Mutating an antibody against the bacterial UPF0303 protein NT01EI_1570

The starting design is an antibody Fv that sits across helices of NT01EI_1570. All structures and outcomes here come from a predictive model, and real binding may differ.

Target: MSSEEALARLAAEEQQLQFTLFNPDTAWQLGCALRQEAGRRGLHVTIDIQFAGQTLFHCAMPGTSPDNAEWIRRKRNVVLRFQRSSYAMGMRLTLRNTTLEAFYGLDPADYASQGGSFPLRIVNCGCVGAISVSGAPQLDDHLLVSEVIARFLGINQ

Starting design: VH: EVKLQQSGAELVKPGASVKLSCTASGFTFTVIILHWVKQRPGQGLEWIGRIYLVLEYAKYDPKFQGKATITVDMYSNIAYLRLTSLTSEDTAVYYCGRFGLNGPSALWGAGTTVTVSS VL: DIELTQSPSSVPVTLGESVSISCRSSTSIQKLLGKIFLYWFLQRPGQSPQLLIYYVSNRRSGVSDRFSGSGSGTDFTLRISRVEAGDFGVYYCLQDDGWTLTFGSGTKLEIK

Computed backbone of the complex, before any changes:
């Protein structure tokens, strides 16, 4: 699969995985599901759900550190700025042979294009937050978030 | 509408390799995980592994590590199962399918028969 | 690590009668998002499996109300009332834990 094709498929997935309702109870259910699934996969992650600048869920599993929350902040900043998953943005930069700093002038201390942060989209509202994890290899972080969102939406839509 | 088409029957010799295909048509992007399942003659279903189609990331049951390799060509929208070092234990019908992500939407291919015979 | 054991392994049934099929898990099946991801499939001779019941007790659209599922924890049951000719085949329970799949051992429903 070409990198351009993979990036296009990630974009389509991100557009299809949208919530019809998102409130603090939704964030609690989703956050708890993320923690349960991470444990089942043997992953040790910090989990964060931010909606319109407000943290609605934050959980640090055993074996994580304050550095994981810092990675989440930096990955979330990419999602909020580009309205794409941090994994997709990293793939786009690789395809363009550039970096956030070189192409966009963004400080690496505040922005990270590694996988693990996913746009919180509400139907007809666009991207209003981010659902993020940190603590595993970037693909495992990304897949944990995307798959749990997909299961959540499959049950509740 | 959504359909999984599998390649035709294979007759192969012990020690050889075989590559089976599974083509998605009418396939929406929300079908992000594809599974492979083995069924020996007169026996039950065994999970081989799965692949996340978007990123070509595969995961296997430990019994199939080293035996099976799952790949996908996203350009052609075809998933593959490669089986190596074939023995009579590999004689089976092999199914591709999507399950479980969205309860009512499970979908199976028709299966590919592999016969390993000297 | 989880095993799903079905009983009976085979059952002969006369048309019009009712039958129950058991699926027992080696460990309690945990909920994810408030659901138990346990499914029932029917595989008719020469065909691929088809979904009957999802989330323990929900019938797939188009499946007869003669099929009903129930259970929790380690014990799950599929009940088939007024068995028809199209109901013969092998029934499998399936547990999808979001990471891997586990199939039950299968129950063959045969004409008596």
């Amino acid at each position: 699969m070409s990198s351009e094709e993979a990036l296009a498929r990630l974009a389509a997935e991100e557009q299809q995985l949208q919530f019809t309702l998102f409130n603090p109870d939704t964030a609690w259910q989703l956050g708890c599901a993320l923690r349960q699934e991470a444990g089942r996969r043997g992953l040790h992650v910090t989990i964060d759900i931010q909606f319109a600048g407000q943290t609605l869920f934050h959980c640090a599993m055993p074996g994580t550190s304050p550095d994981n929350a810092e990675w989440i902040r930096r990955k979330r900043n990419v999602v909020l700025r580009f309205q794409r998953s941090s994994y997709a943005m990293g793939m786009r930069l690789t395809l363009r042979n550039t970096t956030l700093e070189a192409f966009y002038g963004l400080d690496p201390a505040d922005y990270a294009s590694q996988g693990g942060s996913f746009p919180l989209r509400i139907v007809n509202c666009g991207c209003v937050g981010a659902i993020s994890v940190s603590g595993a290899p970037q693909l495992d972080d990304h897949l944990l978030v995307s798959e749990v969102i997909a299961r959540f939406l499959g049950i509740n839509q | 509408e959504v359909k999984l088409q599998q390649s035709g029957a294979e007759l192969v010799k012990p020690g050889a390799s075989v590559k089976l295909s599974c083509t998605a048509s009418g396939f929406t992007f929300t079908v992000i995980i594809l599974h492979w399942v083995k069924q020996r003659p007169g026996q039950g279903l065994e999970w081989i592994g799965r692949i996340y189609l978007v990123l070509e990331y595969a995961k296997y049951d430990p019994k199939f590590q080293g035996k099976a390799t799952i790949t996908v060509d996203m350009y052609s929208n075809i998933a593959y199962l490669r089986l190596t070092s074939l023995t009579s234990e590999d004689t089976a019908v092999y199914y591709c399918g999507r399950f479980g992500l969205n309860g009512p939407s499970a979908l199976w291919g028709a299966g590919t028969t592999v016969t390993v015979s000297s | 690590d989880i095993e799903l054991t079905q009983s009976p392994s085979s059952v002969p049934v006369t048309l019009g009668e009712s039958v129950s099929i058991s699926c027992r898990s080696s460990t309690s099946i945990q909920k994810l998002l408030g659901k138990i991801f346990l499914y029932w499939f029917l595989q008719r001779p020469g065909q691929s499996p088809q979904l009957l019941i999802y989330y323990v007790s929900n019938r797939r659209s188009g499946v007869s109300d003669r099929f009903s599922g129930s259970g929790s924890g380690t014990d799950f049951t599929l009940r088939i009332s007024r068995v028809e000719a199209g109901d013969f085949g092998v029934y499998y329970c399936l547990q999808d834990d979001g990471w891997t799949l586990t199939f039950g051992s299968g129950t063959k429903l045969e004409i008596k």

HC and LC mark the antibody's heavy and light chains, and unprefixed residues belong to the target. Numbering is sequential along each chain. The HC loops meet Arg9, Glu13, Gln16, Leu143 and Glu147, while the LC loops cover Ala33, Arg40, Phe152 and Ile155. Both chains reach Arg151.

Problem. HC Arg50 forms a salt bridge with Glu147, close to Arg41, and LC Leu32 touches Ala33 and Arg151. Does HC Arg50→Leu/LC Leu32→Ile make a better or a worse predicted binder?

Solution. A far worse one, with no reliable placement on the target. Losing the salt bridge is a plausible cause, but either mutation could contribute.

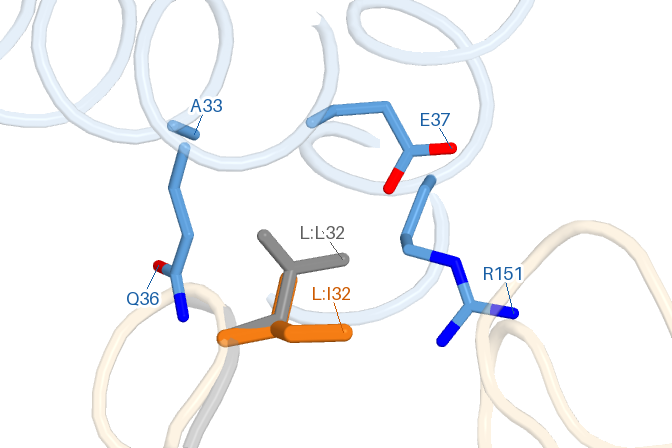
LC Leu32→Ile near Ala33 and Arg151, with the old side chain gray, the new one orange and target residues blue. Here and below, any dashes link polar atoms that lie close in one sampled model; the description keeps to bonds found in a majority of the models.

Problem. Consider HC Phe29→Leu/LC Trp99→Gly. The phenylalanine rests against Arg9 and Ala12, the tryptophan against Arg40 and Arg41. Does this candidate raise, lower or preserve predicted binding?

Solution. It lowers it sharply, and the pose becomes uncertain. Removing both aromatic side chains probably costs packing against the arginines.

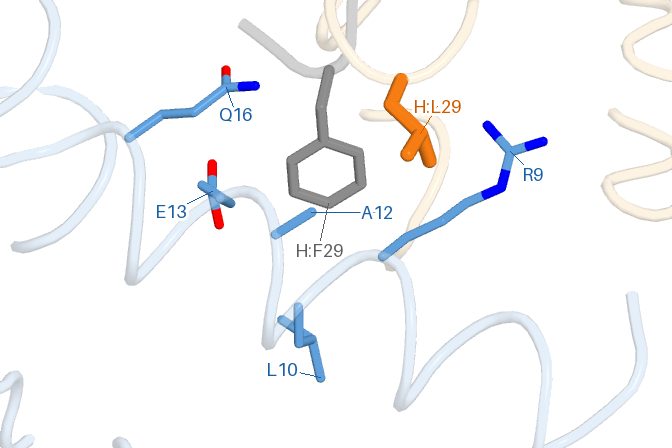
HC Phe29→Leu, overlaid on the earlier pose, near Arg9 and Ala12.

Problem. LC Leu33 contacts Ala33, Arg151, Phe152 and Ile155. Is LC Leu33→Trp expected to increase affinity?

Solution. No, a decrease is expected. Tryptophan keeps those neighbours and LC Trp99 gains a hydrogen bond to Glu37, but LC Asp96 loses its salt bridge to Arg151. The bulky double ring may disturb that pairing.

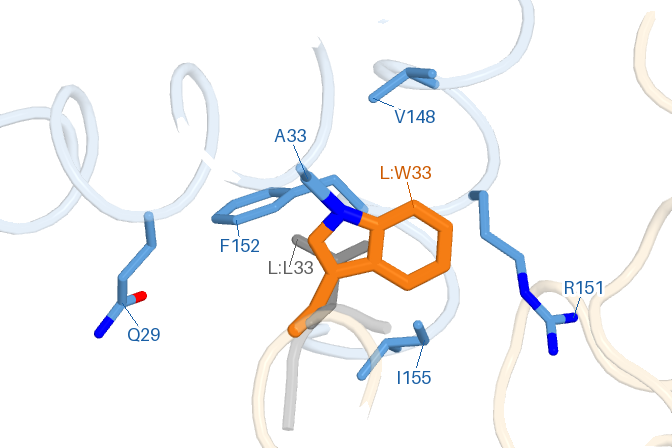
LC Leu33→Trp among Ala33, Arg151, Phe152 and Ile155.

Problem. Assume HC Asn102→Gly is introduced at a CDR-H3 position with no stable target contact. Is binding predicted to drop?

Solution. No, it is predicted to rise, and this becomes the current lead. Glycine only grazes Ile155, while HC Leu53 gains a backbone hydrogen bond to Arg9. Glycine's flexibility may let the antibody settle better.

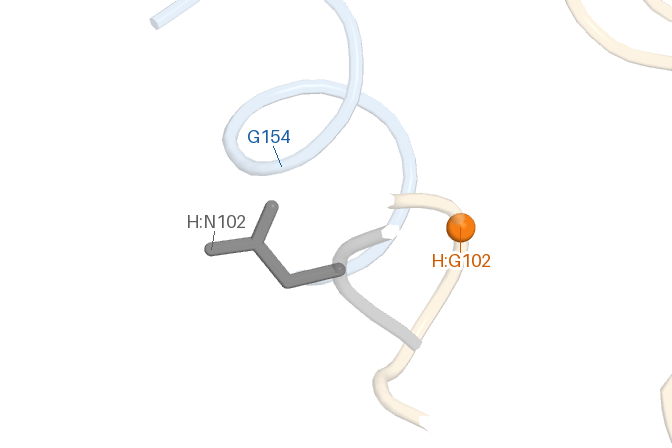
HC Asn102→Gly near Gly154.

Problem. LC Asp96 pairs with the positive charge of Arg151. What does LC Asp96→Trp do to predicted binding?

Solution. It weakens it greatly, leaving no dependable pose. A large neutral ring cannot replace the salt bridge and may also crowd the site.

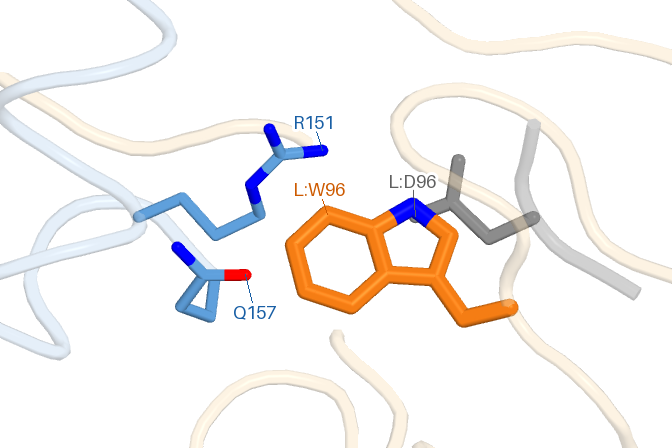
LC Asp96→Trp near Arg151 and Gln157.

Problem. HC Val54 touches Arg9, Leu10 and Glu13, and LC Leu33 still meets Ala33, Arg151, Phe152 and Ile155. Does HC Val54→Ile/LC Leu33→Phe give a better or a worse predicted binder?

Solution. A better one, and both mutations are kept. Isoleucine retains Glu13 and makes a backbone hydrogen bond to Arg9. Phenylalanine adds Gln29, Leu30 and Val148 to leucine's contacts. It may fill this largely hydrophobic patch without tryptophan's excess bulk, although its contribution is not isolated.

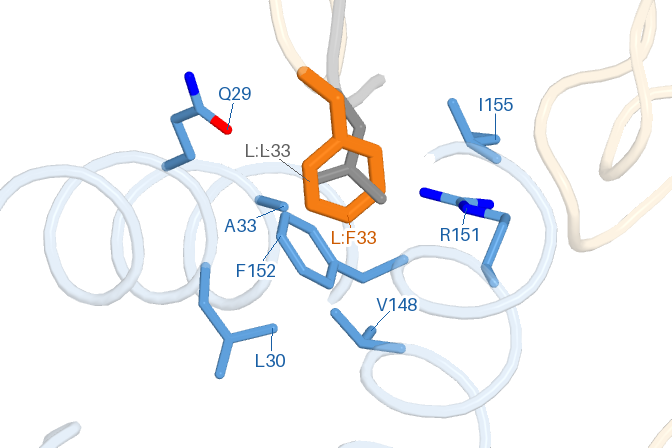
LC Leu33→Phe among Gln29, Leu30, Ala33, Val148 and Phe152.

Problem. Consider HC Ile54→Arg/LC Gln95→Asn. The isoleucine contacts Arg9 and Glu13, while the glutamine has no consistent target partner. Does predicted binding rise, fall or hold?

Solution. It falls steeply. Arginine touches Glu13 without forming a salt bridge, and the backbone bond to Arg9 disappears, perhaps through charge repulsion. Asparagine remains off the target but could alter its own loop.

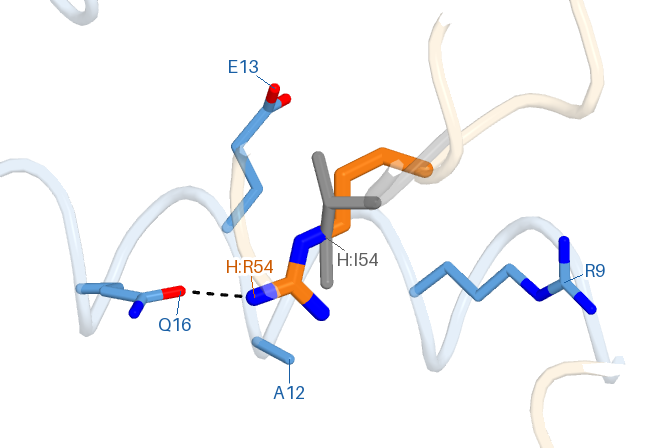
HC Ile54→Arg near Arg9 and Glu13.

Problem. HC Tyr52 hydrogen-bonds to Glu13 and lies against Leu143 and Glu147, while LC Gln30 brushes Gln36 and Arg40. Is HC Tyr52→Phe/LC Gln30→Glu expected to increase affinity?

Solution. No, a large decrease is expected. Phenylalanine touches Glu147 and Ala150, and glutamate just reaches Gln36. Losing the hydroxyl that bonds to Glu13 is the likelier explanation.

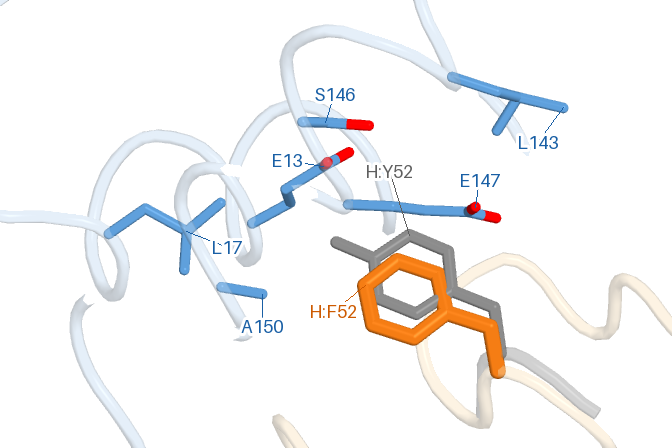
HC Tyr52→Phe near Glu13, Leu143, Glu147 and Ala150.

Problem. Assume HC Leu101→Asp replaces a leucine that leans on Arg151. Is binding predicted to drop?

Solution. Yes, a large drop is predicted. Aspartate forms a salt bridge with Arg151, but LC Phe33 and LC Phe37 lose Ile155, and HC Tyr52 loses Glu147. The new pair apparently cannot repay the lost packing and the cost of stripping water from a charge.

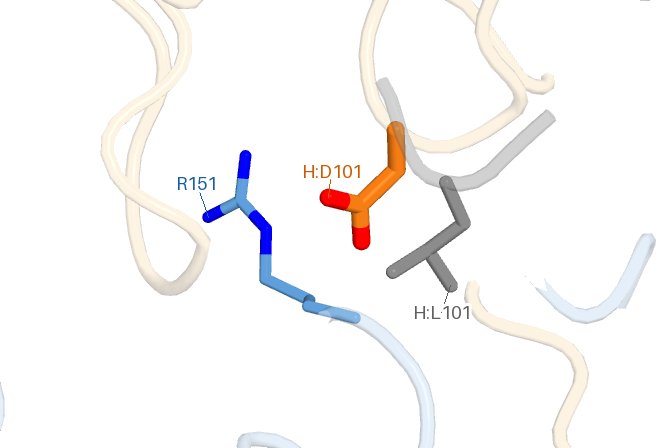
HC Leu101→Asp beside Arg151, with the old binder overlaid on the new pose.

Problem. HC Val31 contacts Glu13, Gln16 and Leu17, and HC Tyr52 bonds to Glu13. What does HC Val31→Trp/HC Tyr52→Phe do to predicted binding?

Solution. It weakens it greatly. Tryptophan meets Gln16 and Leu153, while phenylalanine keeps only Glu147. Neither position now holds Glu13, which probably matters.

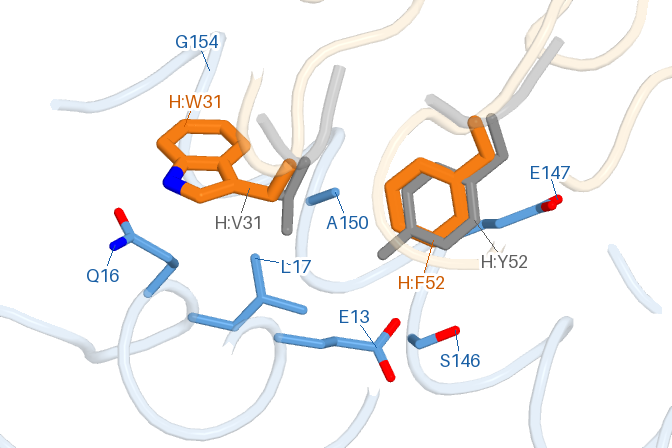
HC Val31→Trp/HC Tyr52→Phe near Glu13, Gln16, Leu17 and Glu147.

Problem. HC Leu101 and LC Leu32 both touch Arg151, and the latter also meets Ala33. Does HC Leu101→Ile/LC Leu32→Gly make a better or a worse predicted binder?

Solution. A worse one. Isoleucine scarcely reaches Arg151, glycine only skims Gln36, and LC Phe33 loses Leu30. Looser packing around Arg151 is the likely cost.

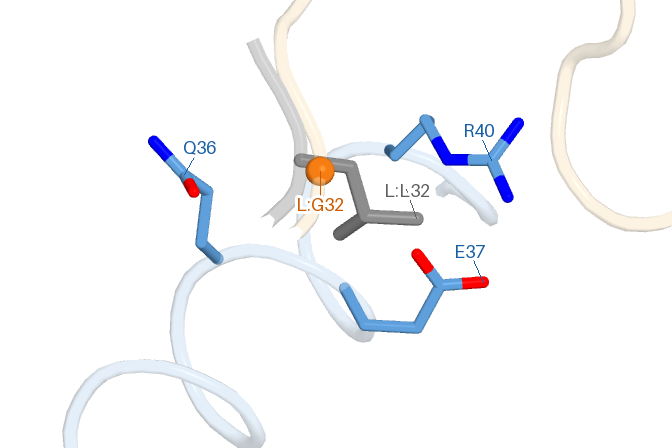
LC Leu32→Gly near Gln36, Glu37 and Arg40, with the old binder overlaid on the new pose.

Problem. Consider HC Gly100→Asp, at a CDR-H3 position without lasting target contact. Does it raise, lower or preserve predicted binding?

Solution. It lowers it sharply. Aspartate finds no partner either, and HC Phe29 gains contact with Gln16, so the contacts do not explain the loss. The loop may need glycine's small size or flexibility.

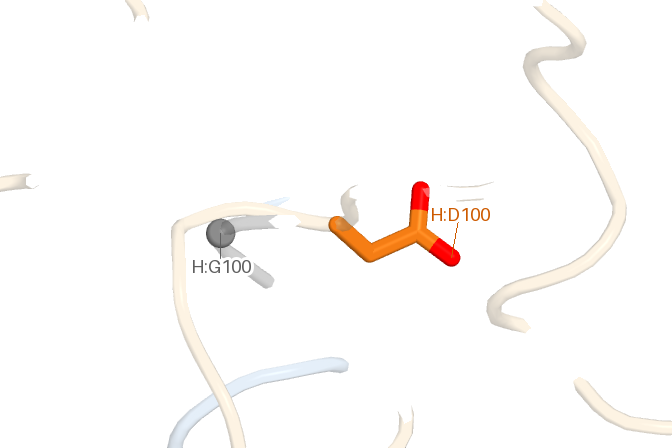
HC Gly100→Asp, with no target residue near enough to draw.

Problem. HC Thr30 hydrogen-bonds to Gln16, as HC Tyr52 does to Glu13. Is HC Thr30→Tyr/HC Tyr52→Leu expected to increase affinity?

Solution. No, a large decrease is expected. The new tyrosine lies against Ala12 and Gln16, and leucine against Glu147. Both hydrogen bonds vanish, and packing alone seems a poor substitute.

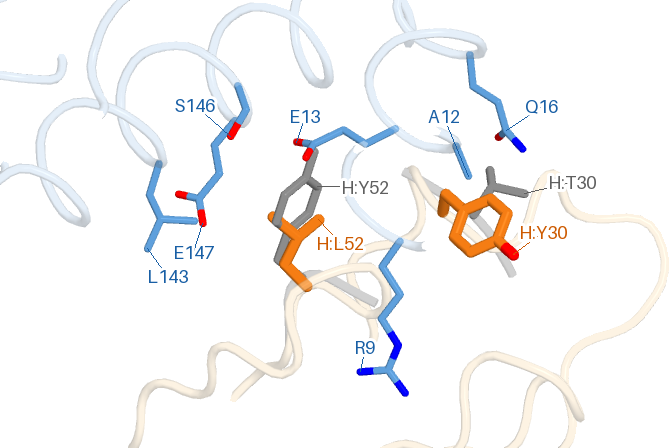
HC Thr30→Tyr/HC Tyr52→Leu near Ala12, Glu13, Gln16 and Glu147.

Problem. Assume HC Val31→Tyr/LC Phe33→Glu is introduced. The valine touches Glu13, Gln16 and Leu17, and the phenylalanine covers the patch around Leu30 and Phe152. Is binding predicted to drop?

Solution. Yes, it is predicted to drop steeply, and the antibody cannot be placed reliably. A charge probably suits that hydrophobic patch poorly, and tyrosine may be too large for valine's place.

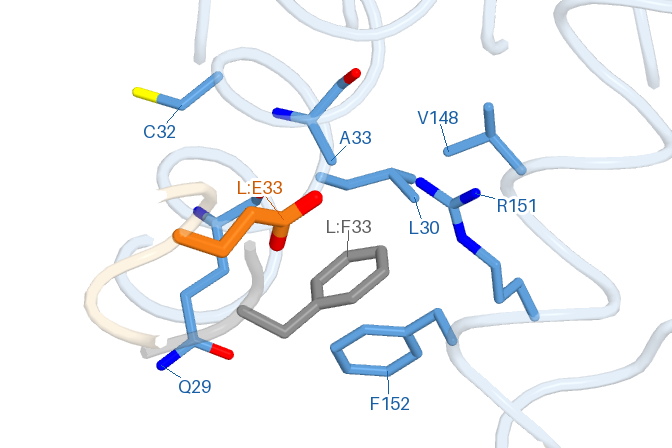
LC Phe33→Glu, overlaid on the earlier pose, near Leu30, Ala33, Val148 and Phe152.

Problem. HC Leu55 rests on Leu10. What does HC Leu55→Val do to predicted binding?

Solution. It weakens it greatly. Valine makes no stable target contact. Although it is also hydrophobic, it appears too short to reach Leu10.

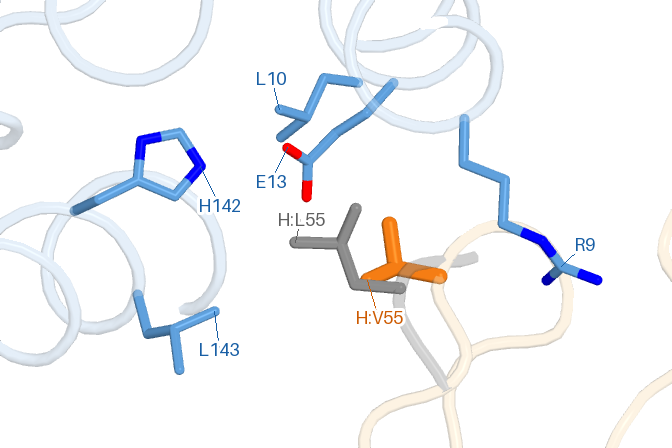
HC Leu55→Val near Arg9, Leu10 and Glu13.

Problem. HC Tyr57 touches Leu139 and Leu143, and LC Lys35 touches Ile155. Does HC Tyr57→His/LC Lys35→Leu give a better or a worse predicted binder?

Solution. A far better one, which becomes the current lead. Histidine keeps Leu143, leucine keeps Ile155, and HC Val31 gains Ala150. Leucine plausibly suits a hydrophobic neighbour better than charged lysine does, but the contacts hardly explain so large a gain, and either mutation could be responsible.

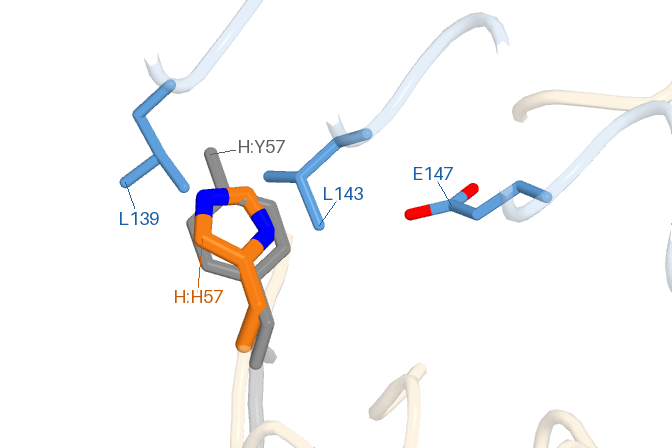
HC Tyr57→His near Leu139, Leu143 and Glu147.

Problem. Consider HC Arg50→Thr/LC Phe37→Asp. The arginine pairs with Glu147, and the phenylalanine lies against Arg151 and Ile155. Does predicted binding rise, fall or hold?

Solution. It falls sharply. Threonine loses contact with the target, while aspartate trades the ring's packing for a salt bridge to Arg151. HC His57 gains a hydrogen bond to Glu147, but HC Tyr52 loses Glu13. The new polar contacts apparently fail to cover the losses.

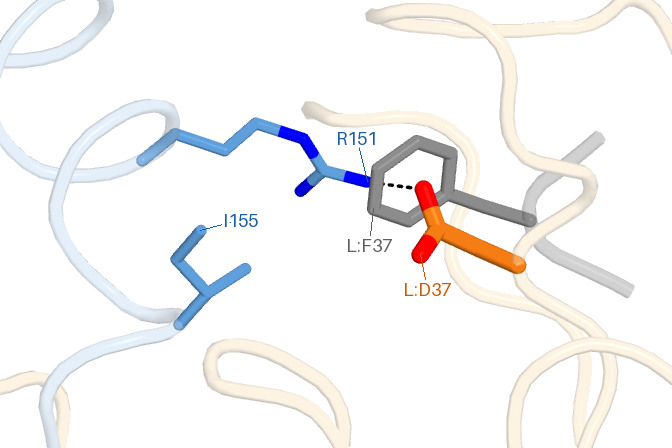
LC Phe37→Asp near Arg151 and Ile155.

The best design overall carries HC Val54→Ile/HC Tyr57→His/HC Asn102→Gly/LC Leu33→Phe/LC Lys35→Leu. It is predicted to bind far better than the start, with a confidently modelled interface.

Final design: VH: EVKLQQSGAELVKPGASVKLSCTASGFTFTVIILHWVKQRPGQGLEWIGRIYLILEHAKYDPKFQGKATITVDMYSNIAYLRLTSLTSEDTAVYYCGRFGLGGPSALWGAGTTVTVSS VL: DIELTQSPSSVPVTLGESVSISCRSSTSIQKLFGLIFLYWFLQRPGQSPQLLIYYVSNRRSGVSDRFSGSGSGTDFTLRISRVEAGDFGVYYCLQDDGWTLTFGSGTKLEIK

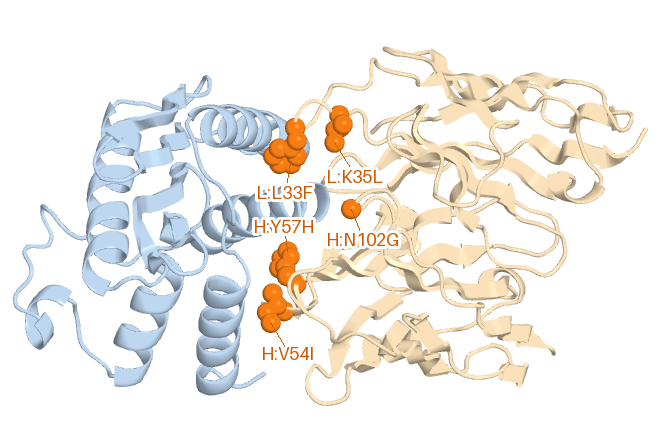
The final complex, with the target pale blue, the binder pale orange and the mutated side chains as orange spheres.

The predictions favor hydrophobic packing around Arg151 and Ile155, supplied by phenylalanines at LC 33 and LC 37 and leucines at LC 32, LC 35 and HC 101, with LC Asp96 as the charge partner of Arg151. They also favor leucine's reach toward Leu10 at HC 55 and glycines at HC 100 and HC 102.

Paired mutations give less certain support for HC Arg50 opposite Glu147, the HC Tyr52 hydroxyl at Glu13, compact side chains at HC 30 and HC 31, HC Ile54 beside Arg9, HC His57 on Leu143 and LC Trp99 against Arg41.

The predictions argue against tryptophan or glutamate at LC 33, against shortening side chains that pack on the target, and against trading hydrophobic contacts with Arg151 for extra acidic groups, even when a new salt bridge forms.